Changing an antibody Fv against a Pseudomonas helix-turn-helix regulator

The starting design is an antibody Fv that sits across the N-terminal stretch and the C-terminal helix of its target, a helix-turn-helix transcriptional regulator from Pseudomonas. All structures and outcomes here come from computer prediction, and none is a laboratory measurement.

Target sequence: MLGLQQQTRADKMNQNLLKFETVAAKVQLSRKSIYDKIRNNQFPKPRKLGRASRWIESEINDWIQLLPTSASV

Starting design: VH: EVKLEESGGGLVQPGGSMKLSCATSGFSLSKRIMDWVRQSPEKGLEWVAEIETKSKNYATYYAESVKGRFTISRDDSKRRVYLQMNTLRAEDTGIYYCTGNGKHNLFIAYWGQGTLVTVSA VL: DVVMTQTPLSLPVSLGNQASISCRSSQSLVSSNGSNHLHWYLQKPGQSPKLLIYKGYIRASGVPDRFSGSGSGTDFTLKISRVEAEDLGVYFCSQDLNYPITFGSGTKLEIK

Binder residues are marked HC (heavy chain) or LC (light chain) and numbered sequentially along each chain, without an antibody numbering scheme. Unmarked residues belong to the target.

Arg9 forms salt bridges with HC Glu50 and LC Asp96, and Lys12 with HC Glu50 and HC Glu52. CDR-H3 lies against the helix carrying Asp62 and Leu66, CDR-L1 reaches Gln15, Arg47 and Ile56, and CDR-L2 follows the stretch from Asn40 to Lys45. Each trial is compared with the parent sequence, meaning the best design so far.

Trial 1 combines HC L106I, LC S35N and LC R59L. HC Leu106 packs on Arg9 and Met13, LC Ser35 hydrogen-bonds to Arg47 and Glu59, and LC Arg59 bonds to the backbone of Asn40 and Asn41. The predicted verdict on this variant is detrimental. It has no reliable pose, so contacts cannot say which change is responsible.

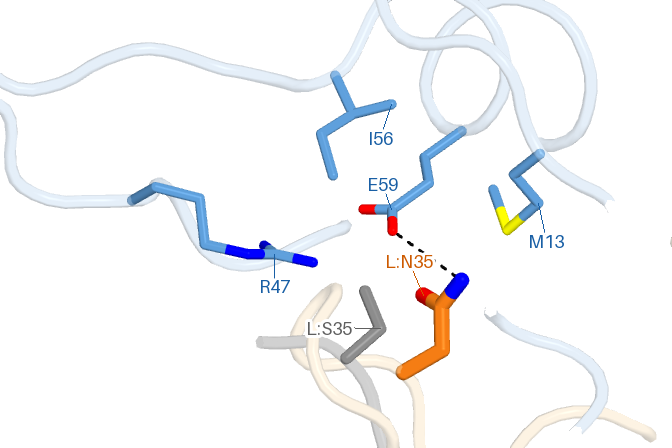
LC S35N is shown near Met13, Arg47, Ile56 and Glu59, with the old side chain gray, the new one orange and target residues blue. Here and below, any dashes link polar atoms that lie close in one sampled model; the text follows the consensus of the predictions, so the two can differ.

Trial 2 makes HC N105S, where the asparagine packs on Asp62 and hydrogen-bonds to it. Introduced into the binder, the change improves predicted affinity, and it enters the parent sequence. Serine keeps the hydrogen bond without the packing, suggesting that a compact donor fits more comfortably beside this carboxylate.

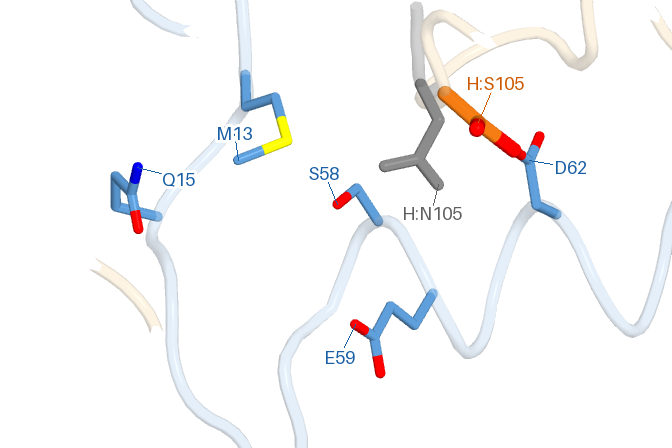
HC N105S is shown with Ser58, Glu59 and Asp62.

Trial 3 brings HC D35N, HC A109R and LC S31G, at residues that only graze Arg9, Leu66 and Ala10, respectively. What the variant does to predicted binding is essentially nothing, so the parent sequence stands. HC Arg109 packs on Leu66, the other new residues make no steady contact, and the hydrogen bond to Gln15 passes from LC Asn33 to LC Ser32. These positions appear peripheral.

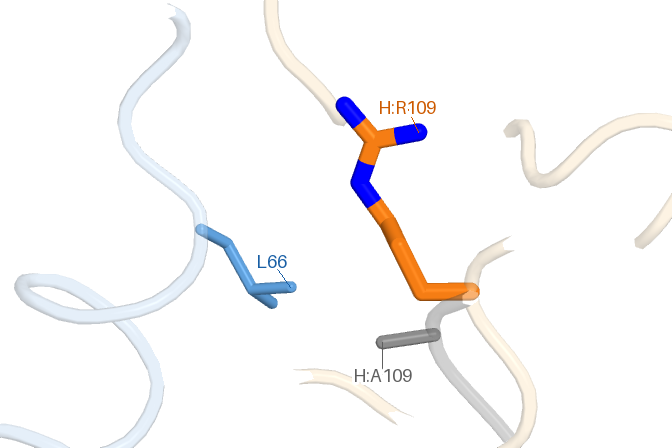
HC A109R is shown with Leu66.

Trial 4 tests HC K103Q, HC H104Y and LC N33L. HC Lys103 brushes Gln65 and HC His104 packs on Asn61. LC Asn33 hydrogen-bonds to Gln15, packs on it and Ile56, and bonds through its backbone to Arg47. With these changes, the binder is predicted to grip the target better, and all are carried forward. HC Gln103 and HC Tyr104 now pack on Gln65, while LC Leu33 gives up only the Gln15 hydrogen bond. Fuller coverage of the helix and a nonpolar partner for Ile56 may both help, but the credit cannot be divided.

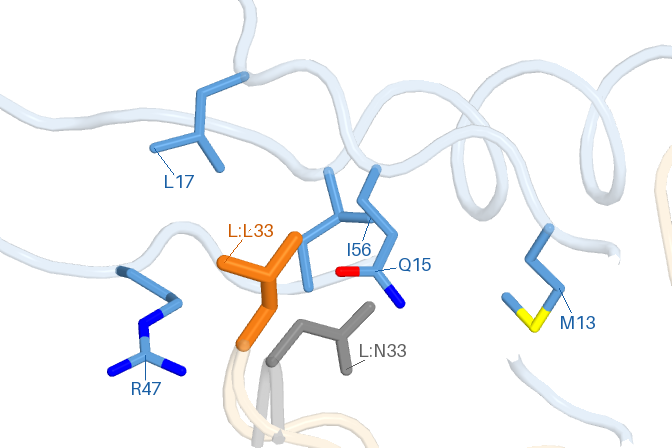
LC N33L is shown with Gln15, Arg47 and Ile56.

Trial 5 makes LC L33R, LC L97Y and LC Y99G. LC Leu33 rests on Gln15 and Ile56, LC Leu97 pairs its backbone with Arg9 and Ala10, and LC Tyr99 packs on Arg9 and hydrogen-bonds to Lys12. The computed verdict is inconsequential, and nothing is kept. The pose shifts, losing that backbone pairing and the salt bridges to Lys12. New hydrogen bonds may compensate, from LC Arg33 to the Asn14 backbone and from HC Tyr110 to the Gln65 backbone.

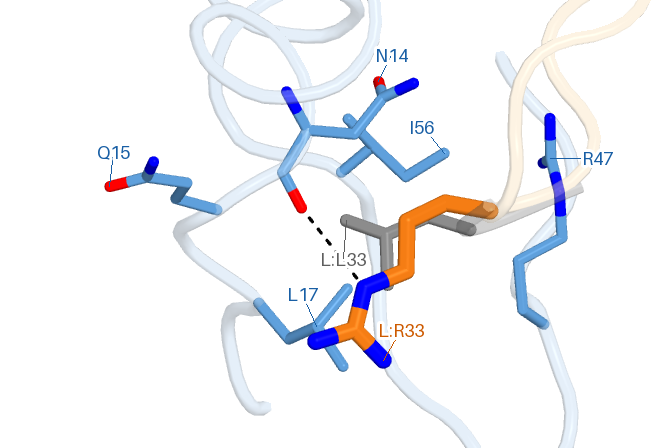
LC L33R is shown with Asn14, Leu17, Arg47 and Ile56.

Trial 6 combines LC Y57S, LC S61R and LC L97I. LC Tyr57 packs on Asn41 and Lys45 and hydrogen-bonds to the Lys45 backbone, LC Ser61 touches Pro68, and LC Leu97 pairs with the Arg9 and Ala10 backbone. Together they leave predicted affinity severely compromised. LC Ile97 keeps the pairing and LC Arg61 packs on Leu67 and Pro68, but LC Ser57 hardly reaches the target. The missing tyrosine is the likeliest cause, though this trial does not isolate it.

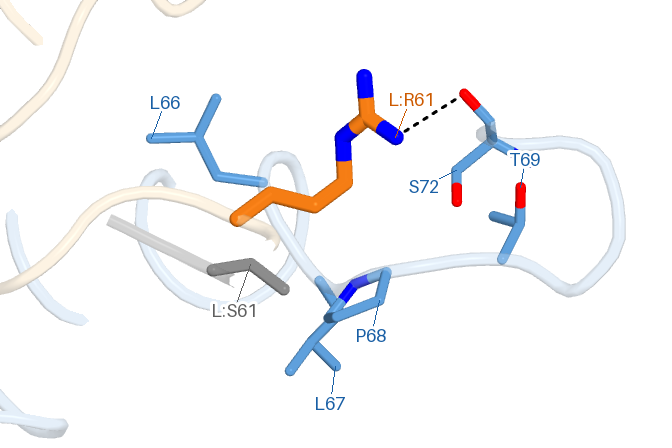
LC S61R is shown with Leu66, Leu67 and Pro68.

Trial 7 introduces HC L106Q, LC I58N and LC L97Y. HC Leu106 lies against Arg9, Lys12 and Met13, LC Ile58 packs on Pro44, and LC Leu97 holds the backbone of Arg9 and Ala10. The effect on predicted binding is to reduce it sharply. No dependable pose emerges, so contacts offer no explanation, although asparagine is plausibly a poor partner for a proline ring.

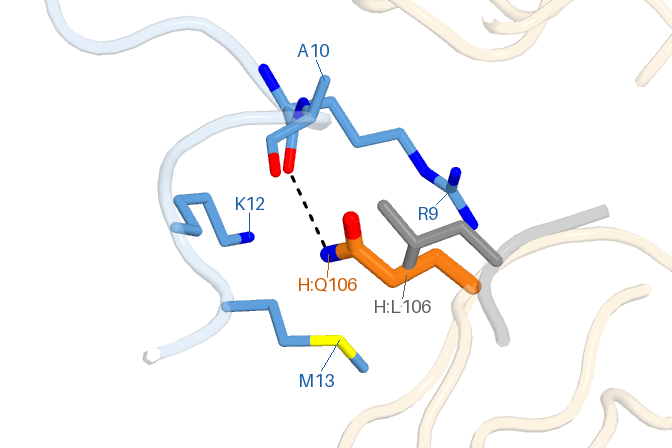
HC L106Q is shown with Arg9, Ala10, Lys12 and Met13.

Trial 8 makes LC Y57W alone, replacing the tyrosine that packs on Asn41 and Lys45 and bonds to the Lys45 backbone. With it, the binder is expected to grip the target far worse. Tryptophan extends the packing to Phe43 and Pro44 but loses the hydrogen bond, and LC His37 no longer packs on Met13. Extra surface apparently cannot replace a well-placed hydroxyl, and the larger ring may crowd the loop.

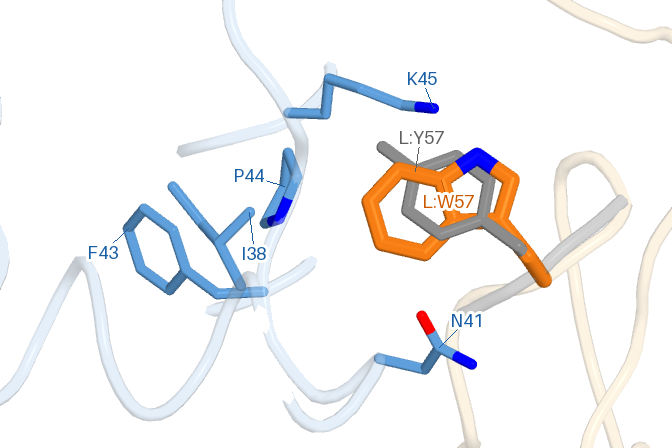
LC Y57W is shown with Asn41, Phe43, Pro44 and Lys45.

Trial 9 tests HC D35E, LC S35V and LC Y99N. HC Asp35 grazes Arg9, LC Ser35 hydrogen-bonds to Glu59, and LC Tyr99 contacts Arg9 and Lys12. The prediction judges this variant detrimental. HC Glu35 gains a salt bridge to Arg9 and LC Asn99 a hydrogen bond, but the salt bridge from LC Asp96 disappears, as do the serine's and tyrosine's hydrogen bonds. Arg9 seems merely to swap partners, while LC Val35 leaves a nonpolar group against charged Glu59.

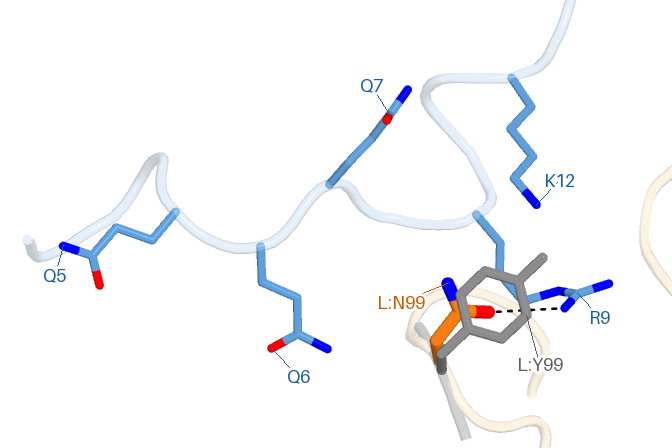
LC Y99N is shown with Gln7, Arg9 and Lys12.

Trial 10 brings HC E52D, LC S32R and LC A60L. HC Glu52 packs on Lys12 and forms a salt bridge with it, LC Ser32 brushes Gln15, and LC Ala60 has no steady contact. The resulting affinity is predicted to improve, and all join the parent sequence. HC Asp52 keeps the salt bridge, LC Arg32 just reaches Asp11, and LC Leu60 packs on Leu66, while HC Tyr104 gains contact with Asp62. Covering nonpolar Leu66 is an attractive explanation, but any of the changes could contribute.

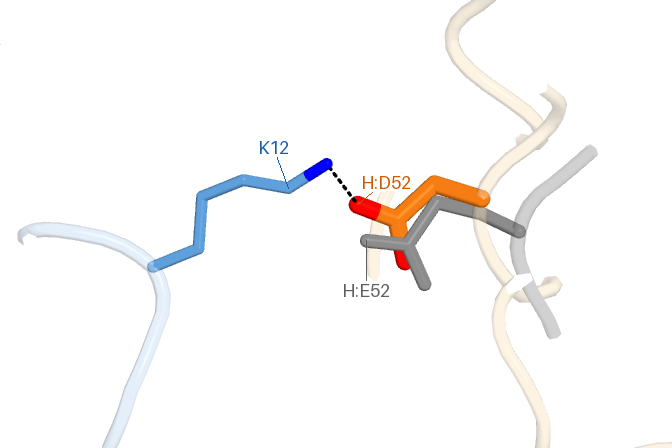
HC E52D is shown with Lys12.

Trial 11 combines HC S105R, LC R59D and LC L97Y. HC Ser105 hydrogen-bonds to Asp62, LC Arg59 to Asn40 and Asn41, and LC Leu97 to the Arg9 and Ala10 backbone. What the variant does to modelled binding is reduce it greatly. HC Arg105 abandons Asp62 for Lys12, a like charge, and LC Asp59 loses Asn40, whereas LC Tyr97 retains the backbone pairing. The lost bonds to Asp62 and Asn40 are the probable causes.

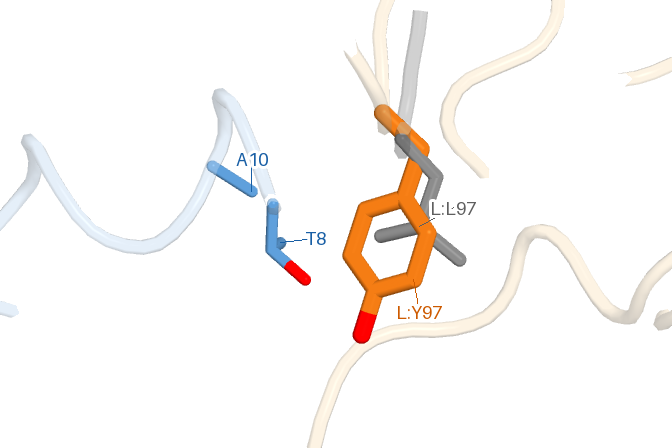
LC L97Y is shown with Thr8 and Ala10.

Trial 12 makes LC Y57F, removing only the hydroxyl from the tyrosine that lies on Asn41 and Lys45 and bonds to the Lys45 backbone. With this change, the binder is predicted to grip the target worse. Phenylalanine preserves the packing but cannot form the hydrogen bond. Serine and tryptophan also lack that bond here, which points to a need for both tyrosine's ring and its hydroxyl.

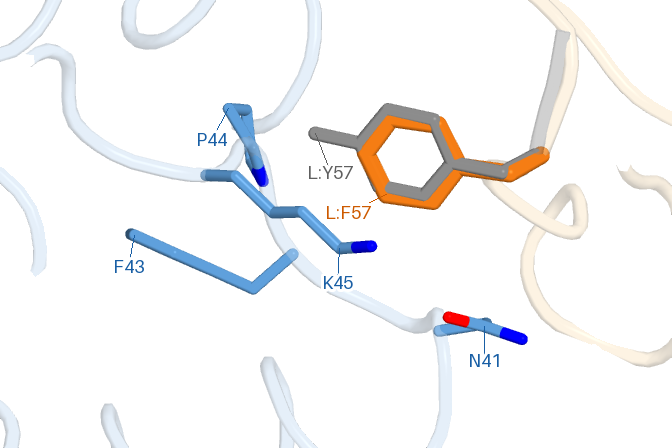
LC Y57F is shown with Asn41, Phe43, Pro44 and Lys45.

Trial 13 tests HC E50D, LC L33F and LC K55N. HC Glu50 bridges Arg9 and Lys12, LC Leu33 contacts Gln15, Arg47 and Ile56, and LC Lys55 forms a salt bridge with Glu59. The computed verdict is detrimental. HC Asp50 keeps its salt bridges, but LC Phe33 touches only Gln15, LC Asn55 scarcely meets Glu59, and the HC Ser105 side chain loses its bond to Asp62. The cost may be spread over several of these losses.

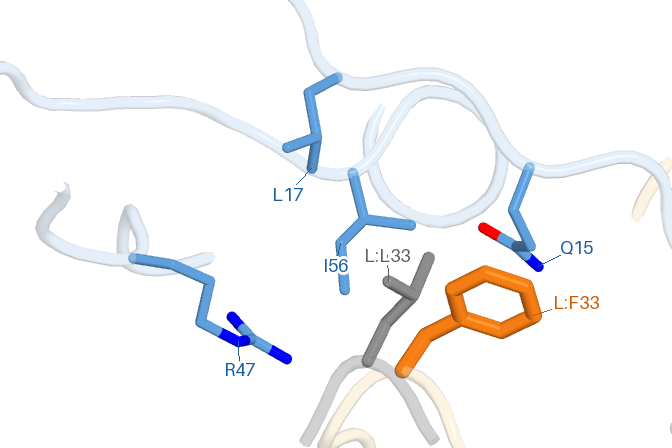
LC L33F is shown with Gln15, Arg47 and Ile56.

Trial 14 makes HC L106G. The leucine packs on Arg9, Ala10 and Met13, and its backbone hydrogen-bonds to Arg9. Introduced into the binder, the change gives an improved predicted affinity and is carried forward. Glycine keeps the backbone bond, while HC Ile33 now packs on Met13 and HC Lys56 bonds to the Lys12 backbone. Removing the side chain probably lets the heavy chain settle closer, a reading consistent with the poorer variants that carry isoleucine or glutamine here.

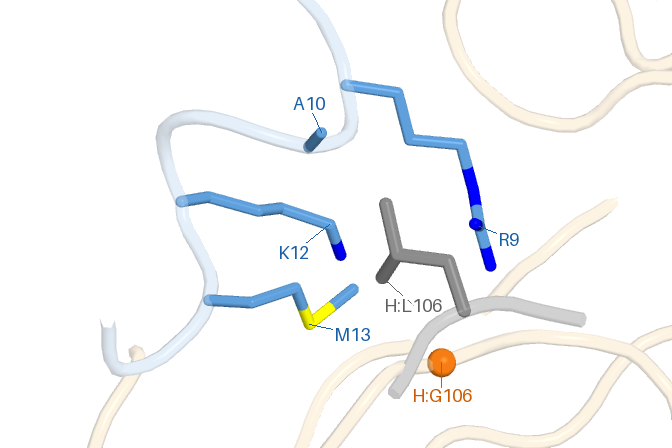
HC L106G is shown with Arg9, Ala10, Lys12 and Met13.

Trial 15 brings HC I33A, LC L97Y and LC N98Q. HC Ile33 packs on Met13, LC Leu97 touches Thr8 and pairs with the Arg9 and Ala10 backbone, and LC Asn98 skims Thr8 and Arg9. The variant does essentially nothing to predicted binding and is set aside. HC Ala33 loses Met13 and LC Lys55 its salt bridge, perhaps offset by LC Tyr97 packing on Ala10 and LC Gln98 on Thr8. The backbone pairing survives.

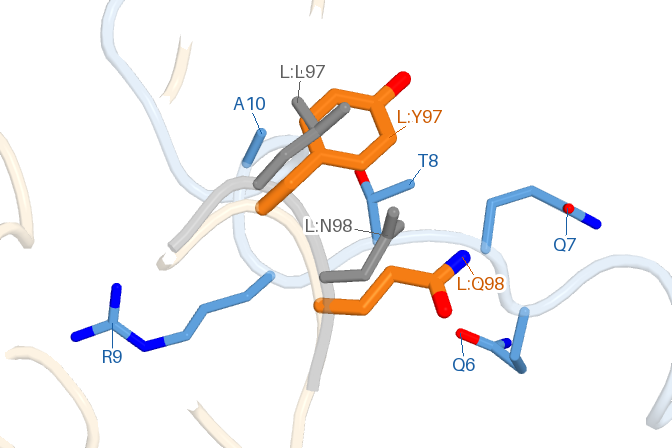
LC L97Y and LC N98Q are shown with Thr8, Arg9 and Ala10.

Trial 16 makes LC H37N, where the histidine only brushes Ala10. With it, the binder is expected to grip the target about the same, and the parent sequence stays. Asparagine makes equally little contact. The salt bridges from LC Arg32 to Asp11 and from LC Lys55 to Glu59 drop out, suggesting that neither is essential.

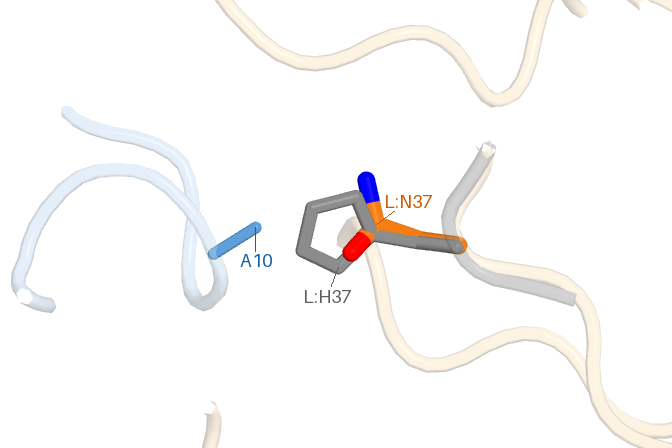
LC H37N is shown with Ala10.

Trial 17 makes LC L33D, where the leucine packs on Gln15 and Ile56 and its backbone bonds to Arg47. The predicted verdict is detrimental. Aspartate keeps those contacts, but HC Ile33 loses Met13 and LC Arg32 loses Asp11. Holding a short, charged side chain against nonpolar Ile56 probably costs it favorable contact with water, a problem that arginine's long stem could avoid.

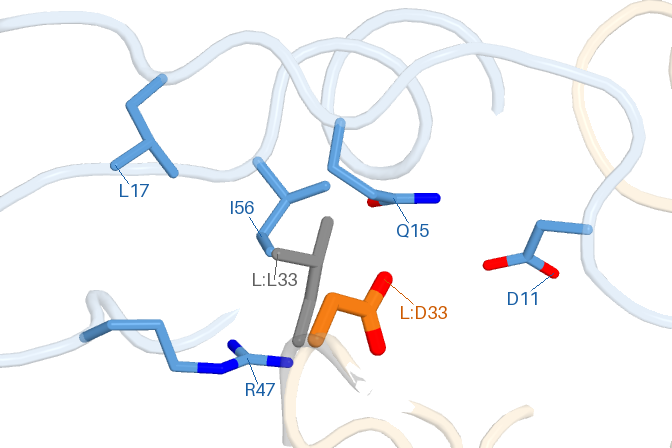
LC L33D is shown with Asp11, Gln15, Arg47 and Ile56.

The best design is the one from trial 14, carrying HC E52D, K103Q, H104Y, N105S and L106G with LC S32R, N33L and A60L. It is predicted to bind far better than the starting design, with a confidently modelled interface.

Final design: VH: EVKLEESGGGLVQPGGSMKLSCATSGFSLSKRIMDWVRQSPEKGLEWVAEIDTKSKNYATYYAESVKGRFTISRDDSKRRVYLQMNTLRAEDTGIYYCTGNGQYSGFIAYWGQGTLVTVSA VL: DVVMTQTPLSLPVSLGNQASISCRSSQSLVSRLGSNHLHWYLQKPGQSPKLLIYKGYIRLSGVPDRFSGSGSGTDFTLKISRVEAEDLGVYFCSQDLNYPITFGSGTKLEIK

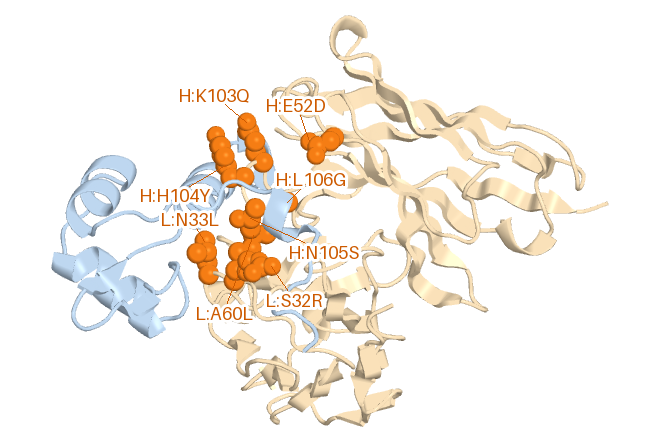
The final complex shows the target in pale blue and the binder in pale orange, with side chains that differ from the start as orange spheres.

For this target, the predictions favor acidic residues at HC 50, HC 52 and LC 96 around Arg9 and Lys12, beside backbone pairing at LC 97, where the side chain seems less important. The clearest preferences, each isolated by a single change, are serine at HC 105 against Asp62, glycine at HC 106 near Arg9 and Met13, and tyrosine at LC 57 bonding to the Lys45 backbone. Leucine at LC 33 suits Ile56. Glutamine at HC 103 and tyrosine at HC 104 along the helix, and leucine at LC 60 on Leu66, are supported only in combination, as is keeping LC Ser35, LC Ile58 and LC Arg59. The predictions argue against bulk at HC 105 and HC 106, aspartate at LC 33, and any trade of the LC Tyr57 hydroxyl for more packing.